# Editing a minibinder against a plant peptidylprolyl isomerase

The target is a peptidylprolyl isomerase from a flowering plant: MDDVTDLTGDGGVIKKIVARAKVGALAPSEDLPMVDVHYEGTLAETGEVFDTTHEDNSVFSFELGKGTVIQAWDIALKTMKVGEVAKITCKPEYAYGAAGSPPDIPPNATLIFEVELLSCRPRKGSSLGSASAERARLEELKKQREIAASVKEEEKKKREEAKAAAAARIQAKLEAKKGQGKGKGKGK

The starting binder has 65 residues: MSEEERARIRRMARRAARLLFERVKQLLYKAFDLENEKELAEFIAEHFRTQEEFIRFLEVFLEQQ

Predicted starting complex, target first:
């Protein structure tokens, strides 16, 4: 009962501790920003599980405090310690909003995540070579995007021109029929 | 690469794409000409073998934003 906390003050993210961490357990910090979790997500309205790491025994990892995951998770996991299991009830404003996440998460869905914080770790050091490799990868992906966007735009133009030509042909056919039928009752 | 490994990568990519904050998704959509979360998941699965590879890439990407 008393393990329930409104983390946002507006009821948007509610944390309920399911299992407490041991005294002295590690917590995420500036020195330990990488977190590893197990989770199961369910739709609050239906109880339907839309995702779970337990099914394939995989671990989900991310860097906390960077604003890179849904807002509810970034808020909630900052409050957890290694070994803790918590249920996190997330209003759509802190999750997927009006868009949802098709096909499994409908618009305006309240979600319940049961999250176990398995560990927190330092960010792996970016040696100069590692950071340079990731920057080179980023530049290559940007180049690939530019080429793909150019090809896609050219293809879209051709499709739009074909659709416009088809629509004009249909419209001309309809105008021809309308003129032939115009004599009924008015201009015979 | 085995079909089992491809399936693991796809699951990882779907989870990563799903859990990203909406602003981050929109930045990636714009930068890489992606239209939706499915395409983002496919992009992640195509280019990264692990979440840690994607996270390192994402940090470099976000530093440039």
């Amino acid at each position: 009962m008393d393990d329930v906390t409104d983390l946002t003050g507006d009821g948007g993210v509610i944390k309920k501790i399911v299992a407490r961490a041991k005294v002295g357990a590690l917590a995420p910090s500036e020195d330990l920003p990488m977190v590893d979790v197990h989770y199961e997500g369910t739709l609050a309205e239906t109880g339907e599980v839309f995702d779970t790491t337990h099914e394939d025994n995989s671990v989900f990892s991310f860097e906390l405090g960077k604003g890179t995951v849904i807002q509810a998770w970034d808020i909630a996991l900052k409050t957890m310690k290694v070994g803790e299991v918590a249920k996190i009830t997330c209003k759509p404003e802190y999750a997927y909003g009006a868009a949802g996440s098709p096909p499994d998460i409908p618009p305006n869905a309240t979600l319940i995540f049961e999250v176990e914080l398995l560990s927190c770790r330092p960010r792996k050091g970016s040696s100069l070579g590692s950071a340079s490799a990731e920057r080179a990868r980023l530049e290559e992906l940007k180049k690939q995007r530019e080429i793909a966007a150019s090809v896609k735009e050219e293809e879209k133009k051709k499709r739009e021109e074909a659709k416009a030509a088809a629509a004009a042909r249909i419209q001309a056919k309809l105008e021809a029929k309308k003129g032939q039928g115009k004599g009924k009752g008015k201009g015979k | 690469m085995s079909e089992e490994e491809r399936a693991r990568i796809r699951r990882m990519a779907r989870r990563a794409a799903r859990l990203l904050f909406e602003r981050v998704k929109q930045l990636l959509y714009k930068a890489f000409d992606l239209e939706n979360e499915k395409e983002l998941a496919e992009f992640i699965a195509e280019h990264f073998r692990t979440q840690e590879e994607f996270i390192r890439f994402l940090e470099v990407f976000l530093e440039q934003q």

The site has two main parts. On the target's core, binder L19 sits among the aromatic rings of Y39, F60, W73 and F113, while the binder's first helix offers arginines to nearby aspartates. Along a target helix, L138 and L141 meet several binder phenylalanines.

All structures and outcomes here are computed, and none has been confirmed by experiment. Each candidate is built on, and compared with, the best design so far: the incumbent.

## E35Y

Binder E35 lies in a loop, with no lasting target contact. How does E35Y alter recognition of the target?

Predicted recognition is essentially unchanged, so the incumbent stays. The tyrosine finds no steady partner either, although binder E63 gains a salt bridge to target R135.

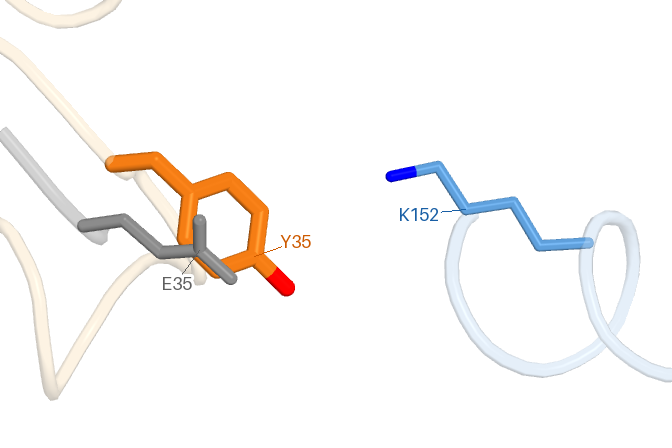
E35Y near target K152, with the old side chain gray, the new one orange and target residues blue. Throughout, dashed lines are the polar contacts of just the one model drawn; the text counts only contacts that most of the models share.

## F48R/L58Q

The binder's loop residue F48 rests against target R137, and L58, in its fourth helix, against target T68. Would F48R/L58Q make binding worse or better?

Worse, by prediction, and no reliable bound arrangement emerges. Making two hydrophobic contacts polar may be the cause, but neither edit can be singled out.

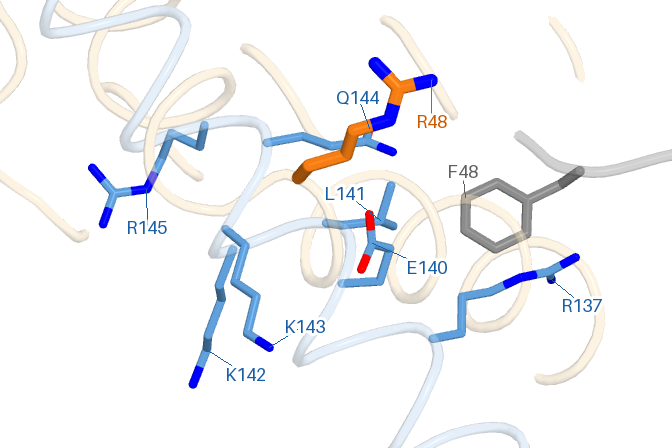
F48R laid onto the earlier design's pose, near target R137, L141 and Q144.

## E59R

E59, in the binder's fourth helix, sits near target E63, another negative charge. How does binding shift, if at all, with E59R?

Predicted binding shifts upward, and this candidate becomes the incumbent. Relieving the repulsion between glutamates is the likely reason, even though the arginine has a like-charged neighbour of its own, target R123.

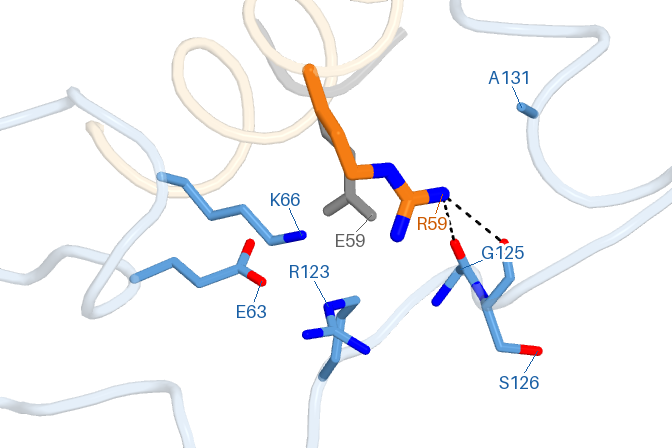
E59R with target E63, K66 and R123.

## E52A

On the same helix, binder E52 touches target M34 and forms a salt bridge with target R121. What does E52A do to recognition?

Modelled recognition worsens. Alanine keeps neither contact, and binder I55 also slips off target F62. Losing the charge pair probably matters.

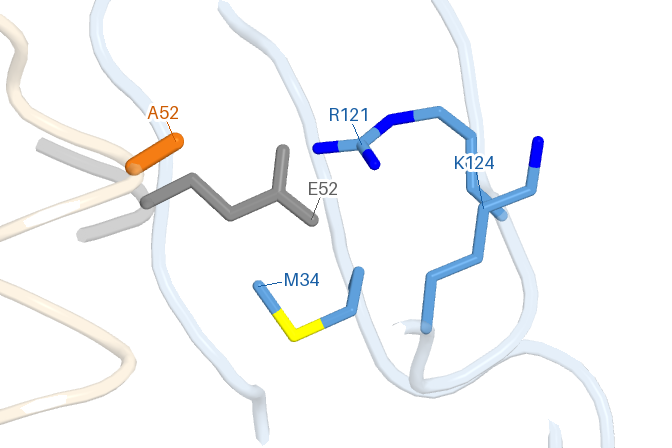
E52A with target M34, R121 and K124.

## F21W

F21, in the loop after the binder's first helix, leans on target V69. Would F21W weaken binding or strengthen it?

It is predicted to weaken it. Tryptophan reaches target G67 and Q71 and makes a backbone hydrogen bond with target T68, but binder R15 loses packing against target Y39 and D51. The larger ring may disturb how the first helix sits.

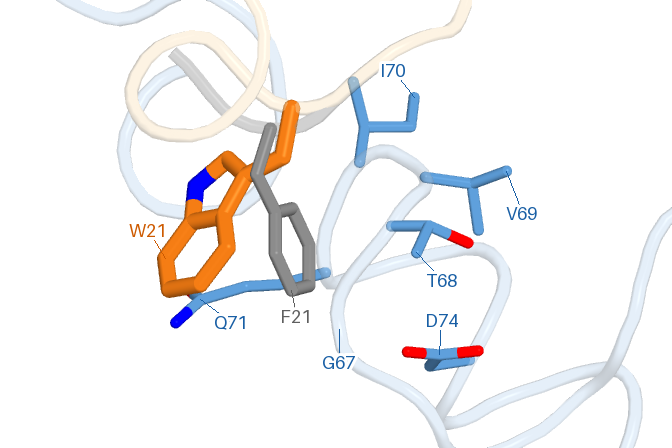
F21W with target G67, T68, V69 and Q71.

## F43V

F43, in the binder's third helix, lies against target L141. Does binding shift with F43V?

It shifts far downward in the prediction, leaving the binder's placement uncertain. Valine is shorter and less suited to helices, so it may undermine both this contact and the binder's own packing.

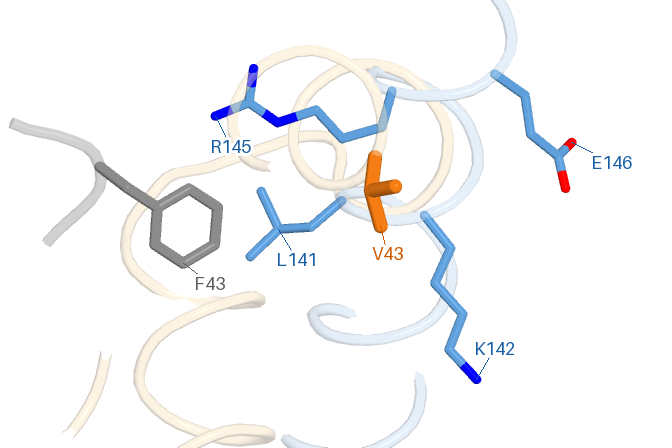
F43V laid onto the earlier design's pose, near target L141 and R145.

## R15I

From the first helix, binder R15 forms salt bridges with target D51 and D56. It also hydrogen-bonds to the target's S58 and T52 backbone, and nestles against its Y39, T53 and F60. How does R15I affect recognition?

Predicted recognition worsens sharply, with no dependable model of the complex. Isoleucine's side chain can supply neither charge nor hydrogen bonds, which likely explains the drop.

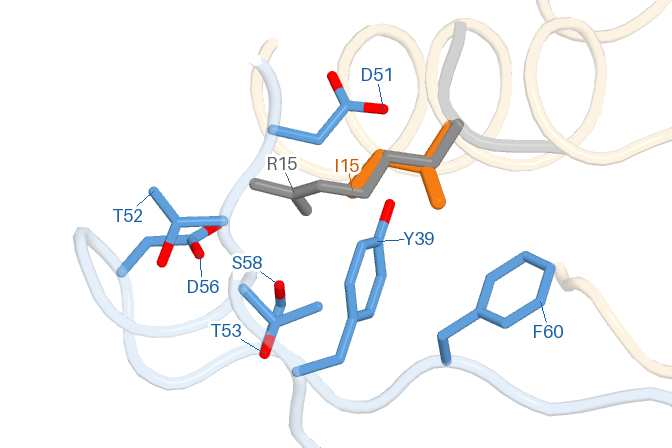
R15I with target D51, T52, D56 and S58.

## F21S

The incumbent still has loop residue F21 against target V69. Would F21S make it a worse binder or a better one?

A far better one, as computed, and the edit is carried forward. Serine keeps the contact with target V69, hydrogen-bonds to the backbone of target G67, and pairs its own backbone with that of target T68. Binder V24 also settles against that threonine. Tryptophan makes the same backbone pairing, so that bond alone cannot explain the gain; a small polar side chain seems to fit this target loop better than a ring.

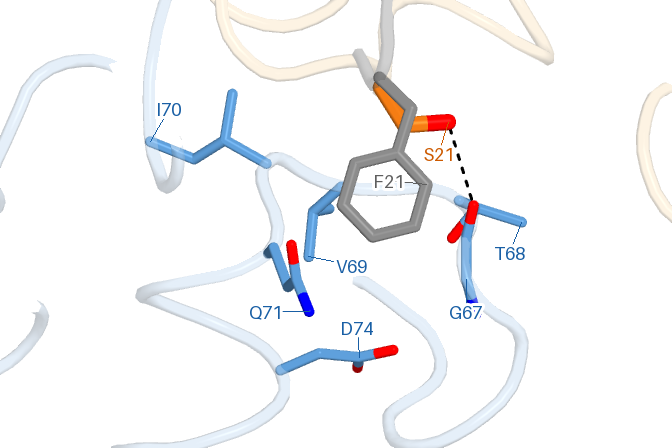
F21S with target G67, T68 and V69.

## D33G

Binder D33, in a loop, only grazes target R145 and A149. Which way, if any, does D33G move binding?

Expected binding hardly moves, and the incumbent stays. Glycine still brushes target R145, suggesting that the aspartate contributes little.

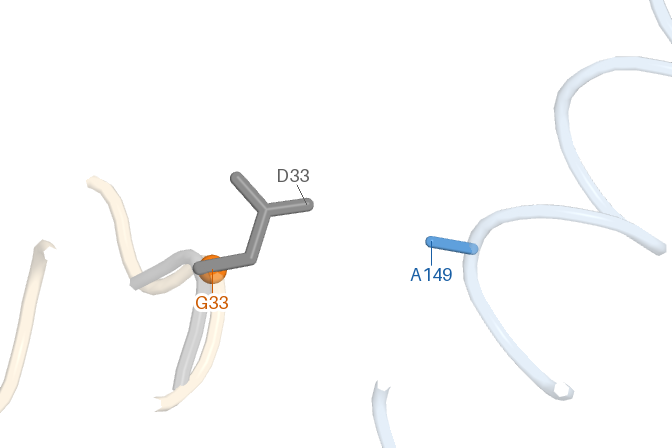
D33G near target A149.

## A31V

A31, in the binder's second helix, has no consistent target partner. How does A31V change recognition?

Computed recognition is about the same. Valine reaches target K142, but the added contact brings no clear benefit, and the edit is left behind.

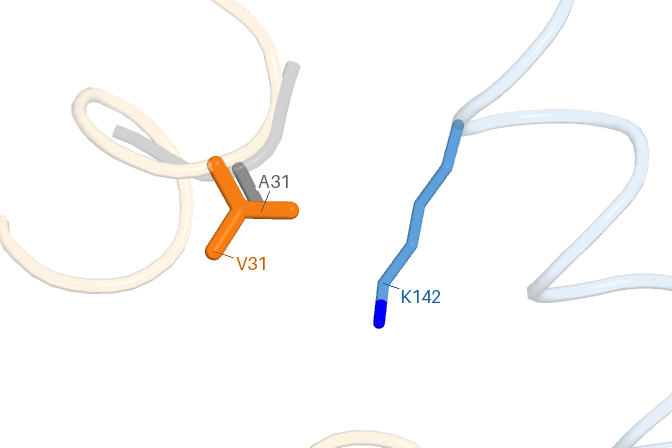
A31V with target K142.

## E52D

Back on the fourth helix, binder E52 still pairs with target R121. Would E52D hurt binding or help it?

Neither, in the prediction, so glutamate stays. Aspartate preserves the salt bridge. Set beside the alanine result, this suggests that the negative charge matters more than the exact length of the side chain.

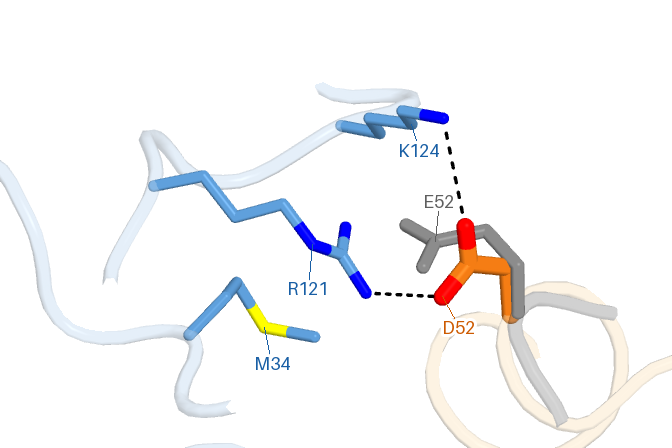
E52D with target M34, R121 and K124.

## L20M/D33G

Both binder positions lie in loops: L20 skims target T68, V69 and I70, and D33 skims target R145 and A149. How does binding respond to L20M/D33G?

Predicted binding rises, and both edits enter the incumbent. D33G alone makes little difference, which points to methionine or to the combination. The contacts do not explain the gain: both new residues touch the target only lightly, and some contacts elsewhere disappear.

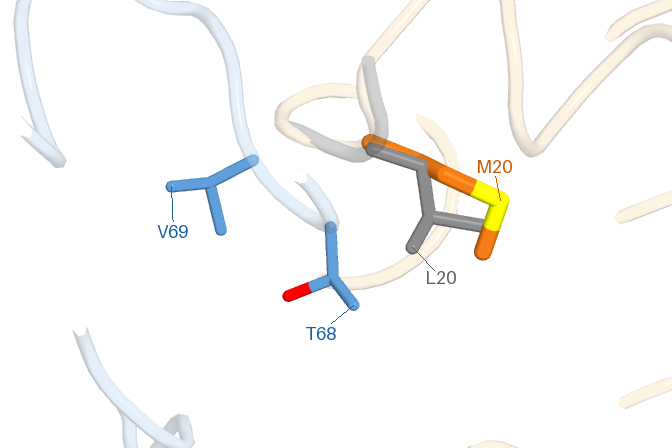
L20M with target T68 and V69.

## R56E

R56, in the binder's fourth helix, makes glancing contact with target K124, S130 and E134. How does reversing its charge with R56E alter recognition?

Modelled recognition is much the same, and the incumbent holds. The glutamate lies against target E134 despite their shared charge, so this position appears to tolerate either sign.

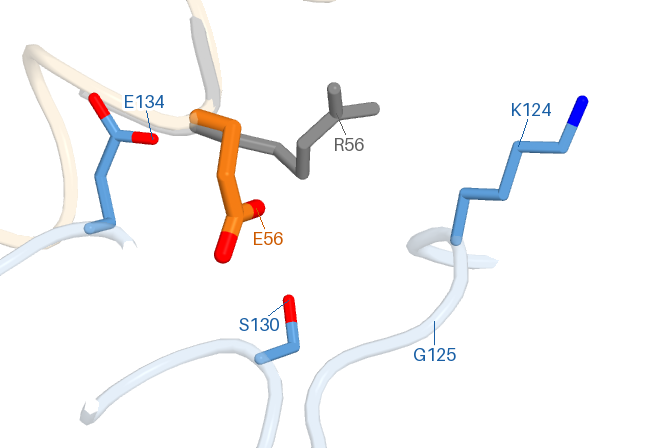
R56E with target K124, S130 and E134.

## E37S

E37, in the binder's third helix, hydrogen-bonds to target S101. Would binding be worse or better with E37S?

Neither, as modelled, and the edit is not kept. Serine loses the bond, while binder R18 trades packing against target Y96 for contacts with target F50 and D51. The bond may be dispensable, or the rearrangement may compensate.

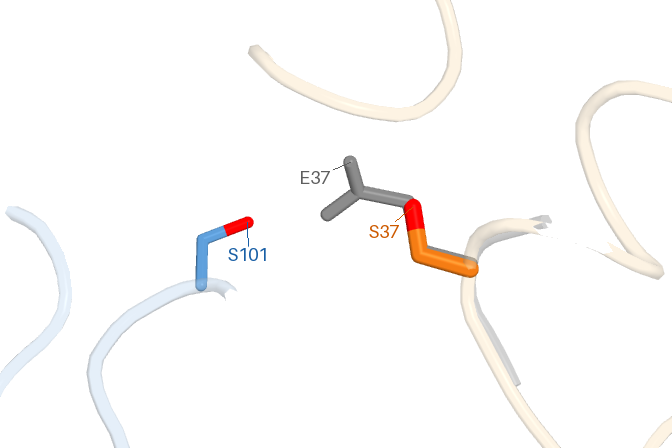
E37S near target S101.

## F32D/R56P

F32, in the binder's second helix, spreads across target L138, L141, K142 and R145, while binder R56 only brushes the target. How does binding shift, if at all, with F32D/R56P?

Predicted binding falls steeply, and the binder cannot be placed with confidence. Aspartate would bring charge to a hydrophobic patch, and proline could disrupt the fourth helix. Either or both may be responsible.

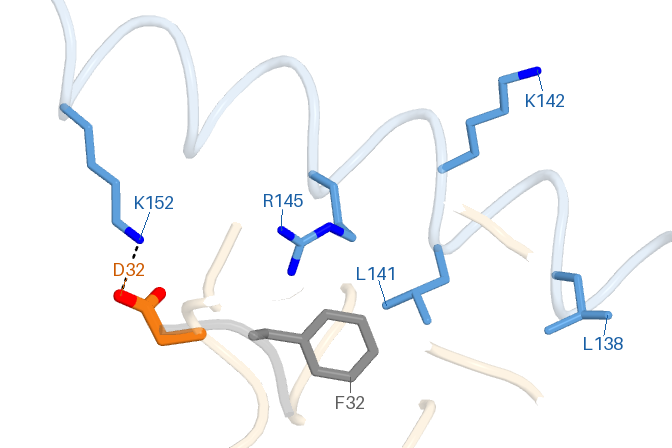
F32D with target L138, L141, K142 and R145.

## F57R

From the fourth helix, binder F57 also touches target L138 and L141. What happens to recognition with F57R?

It is predicted to stay about level, so the incumbent remains. Arginine lies along target E134 and R137 instead, despite sharing the latter's charge. Other binder phenylalanines may cover the leucines well enough.

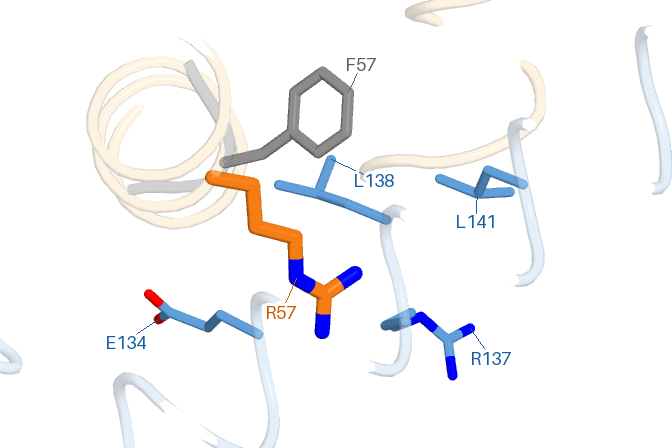
F57R with target E134, R137, L138 and L141.

## What this target wants from a binder

The best design carries L20M/F21S/D33G/E59R. It is predicted to bind far better than the start, with a confidently modelled interface in which binder R59 forms a salt bridge with target E63.

Its sequence is: MSEEERARIRRMARRAARLMSERVKQLLYKAFGLENEKELAEFIAEHFRTQEEFIRFLRVFLEQQ

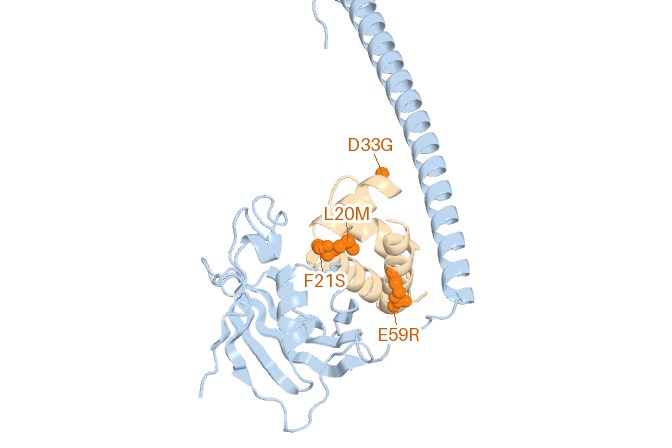
The final complex, with the target pale blue, the binder pale orange and side chains that differ from the start as orange spheres.

Against the target's core, the predictions favour arginine at binder position 15, facing target D51 and D56, and a small polar residue, serine, at binder position 21. Binder L19 occupies the aromatic pocket, though no candidate tests it, and methionine beside it appears helpful, at least together with D33G. The fourth helix does best with complementary charges: an acid at 52 for target R121, and arginine at 59 for target E63.

Along the target helix, the predictions favour keeping binder F43. Keeping binder F32, F48 and L58 hydrophobic and avoiding proline at 56 also looks prudent, though that evidence comes only from paired edits. Binder positions 31, 33, 35, 37 and 57 tolerate the substitutions tried. The clearest things to avoid in the binder are losing the polar network at 15, placing a bulky ring at 21, shrinking 43 to valine, removing the acid at 52 and leaving one at 59.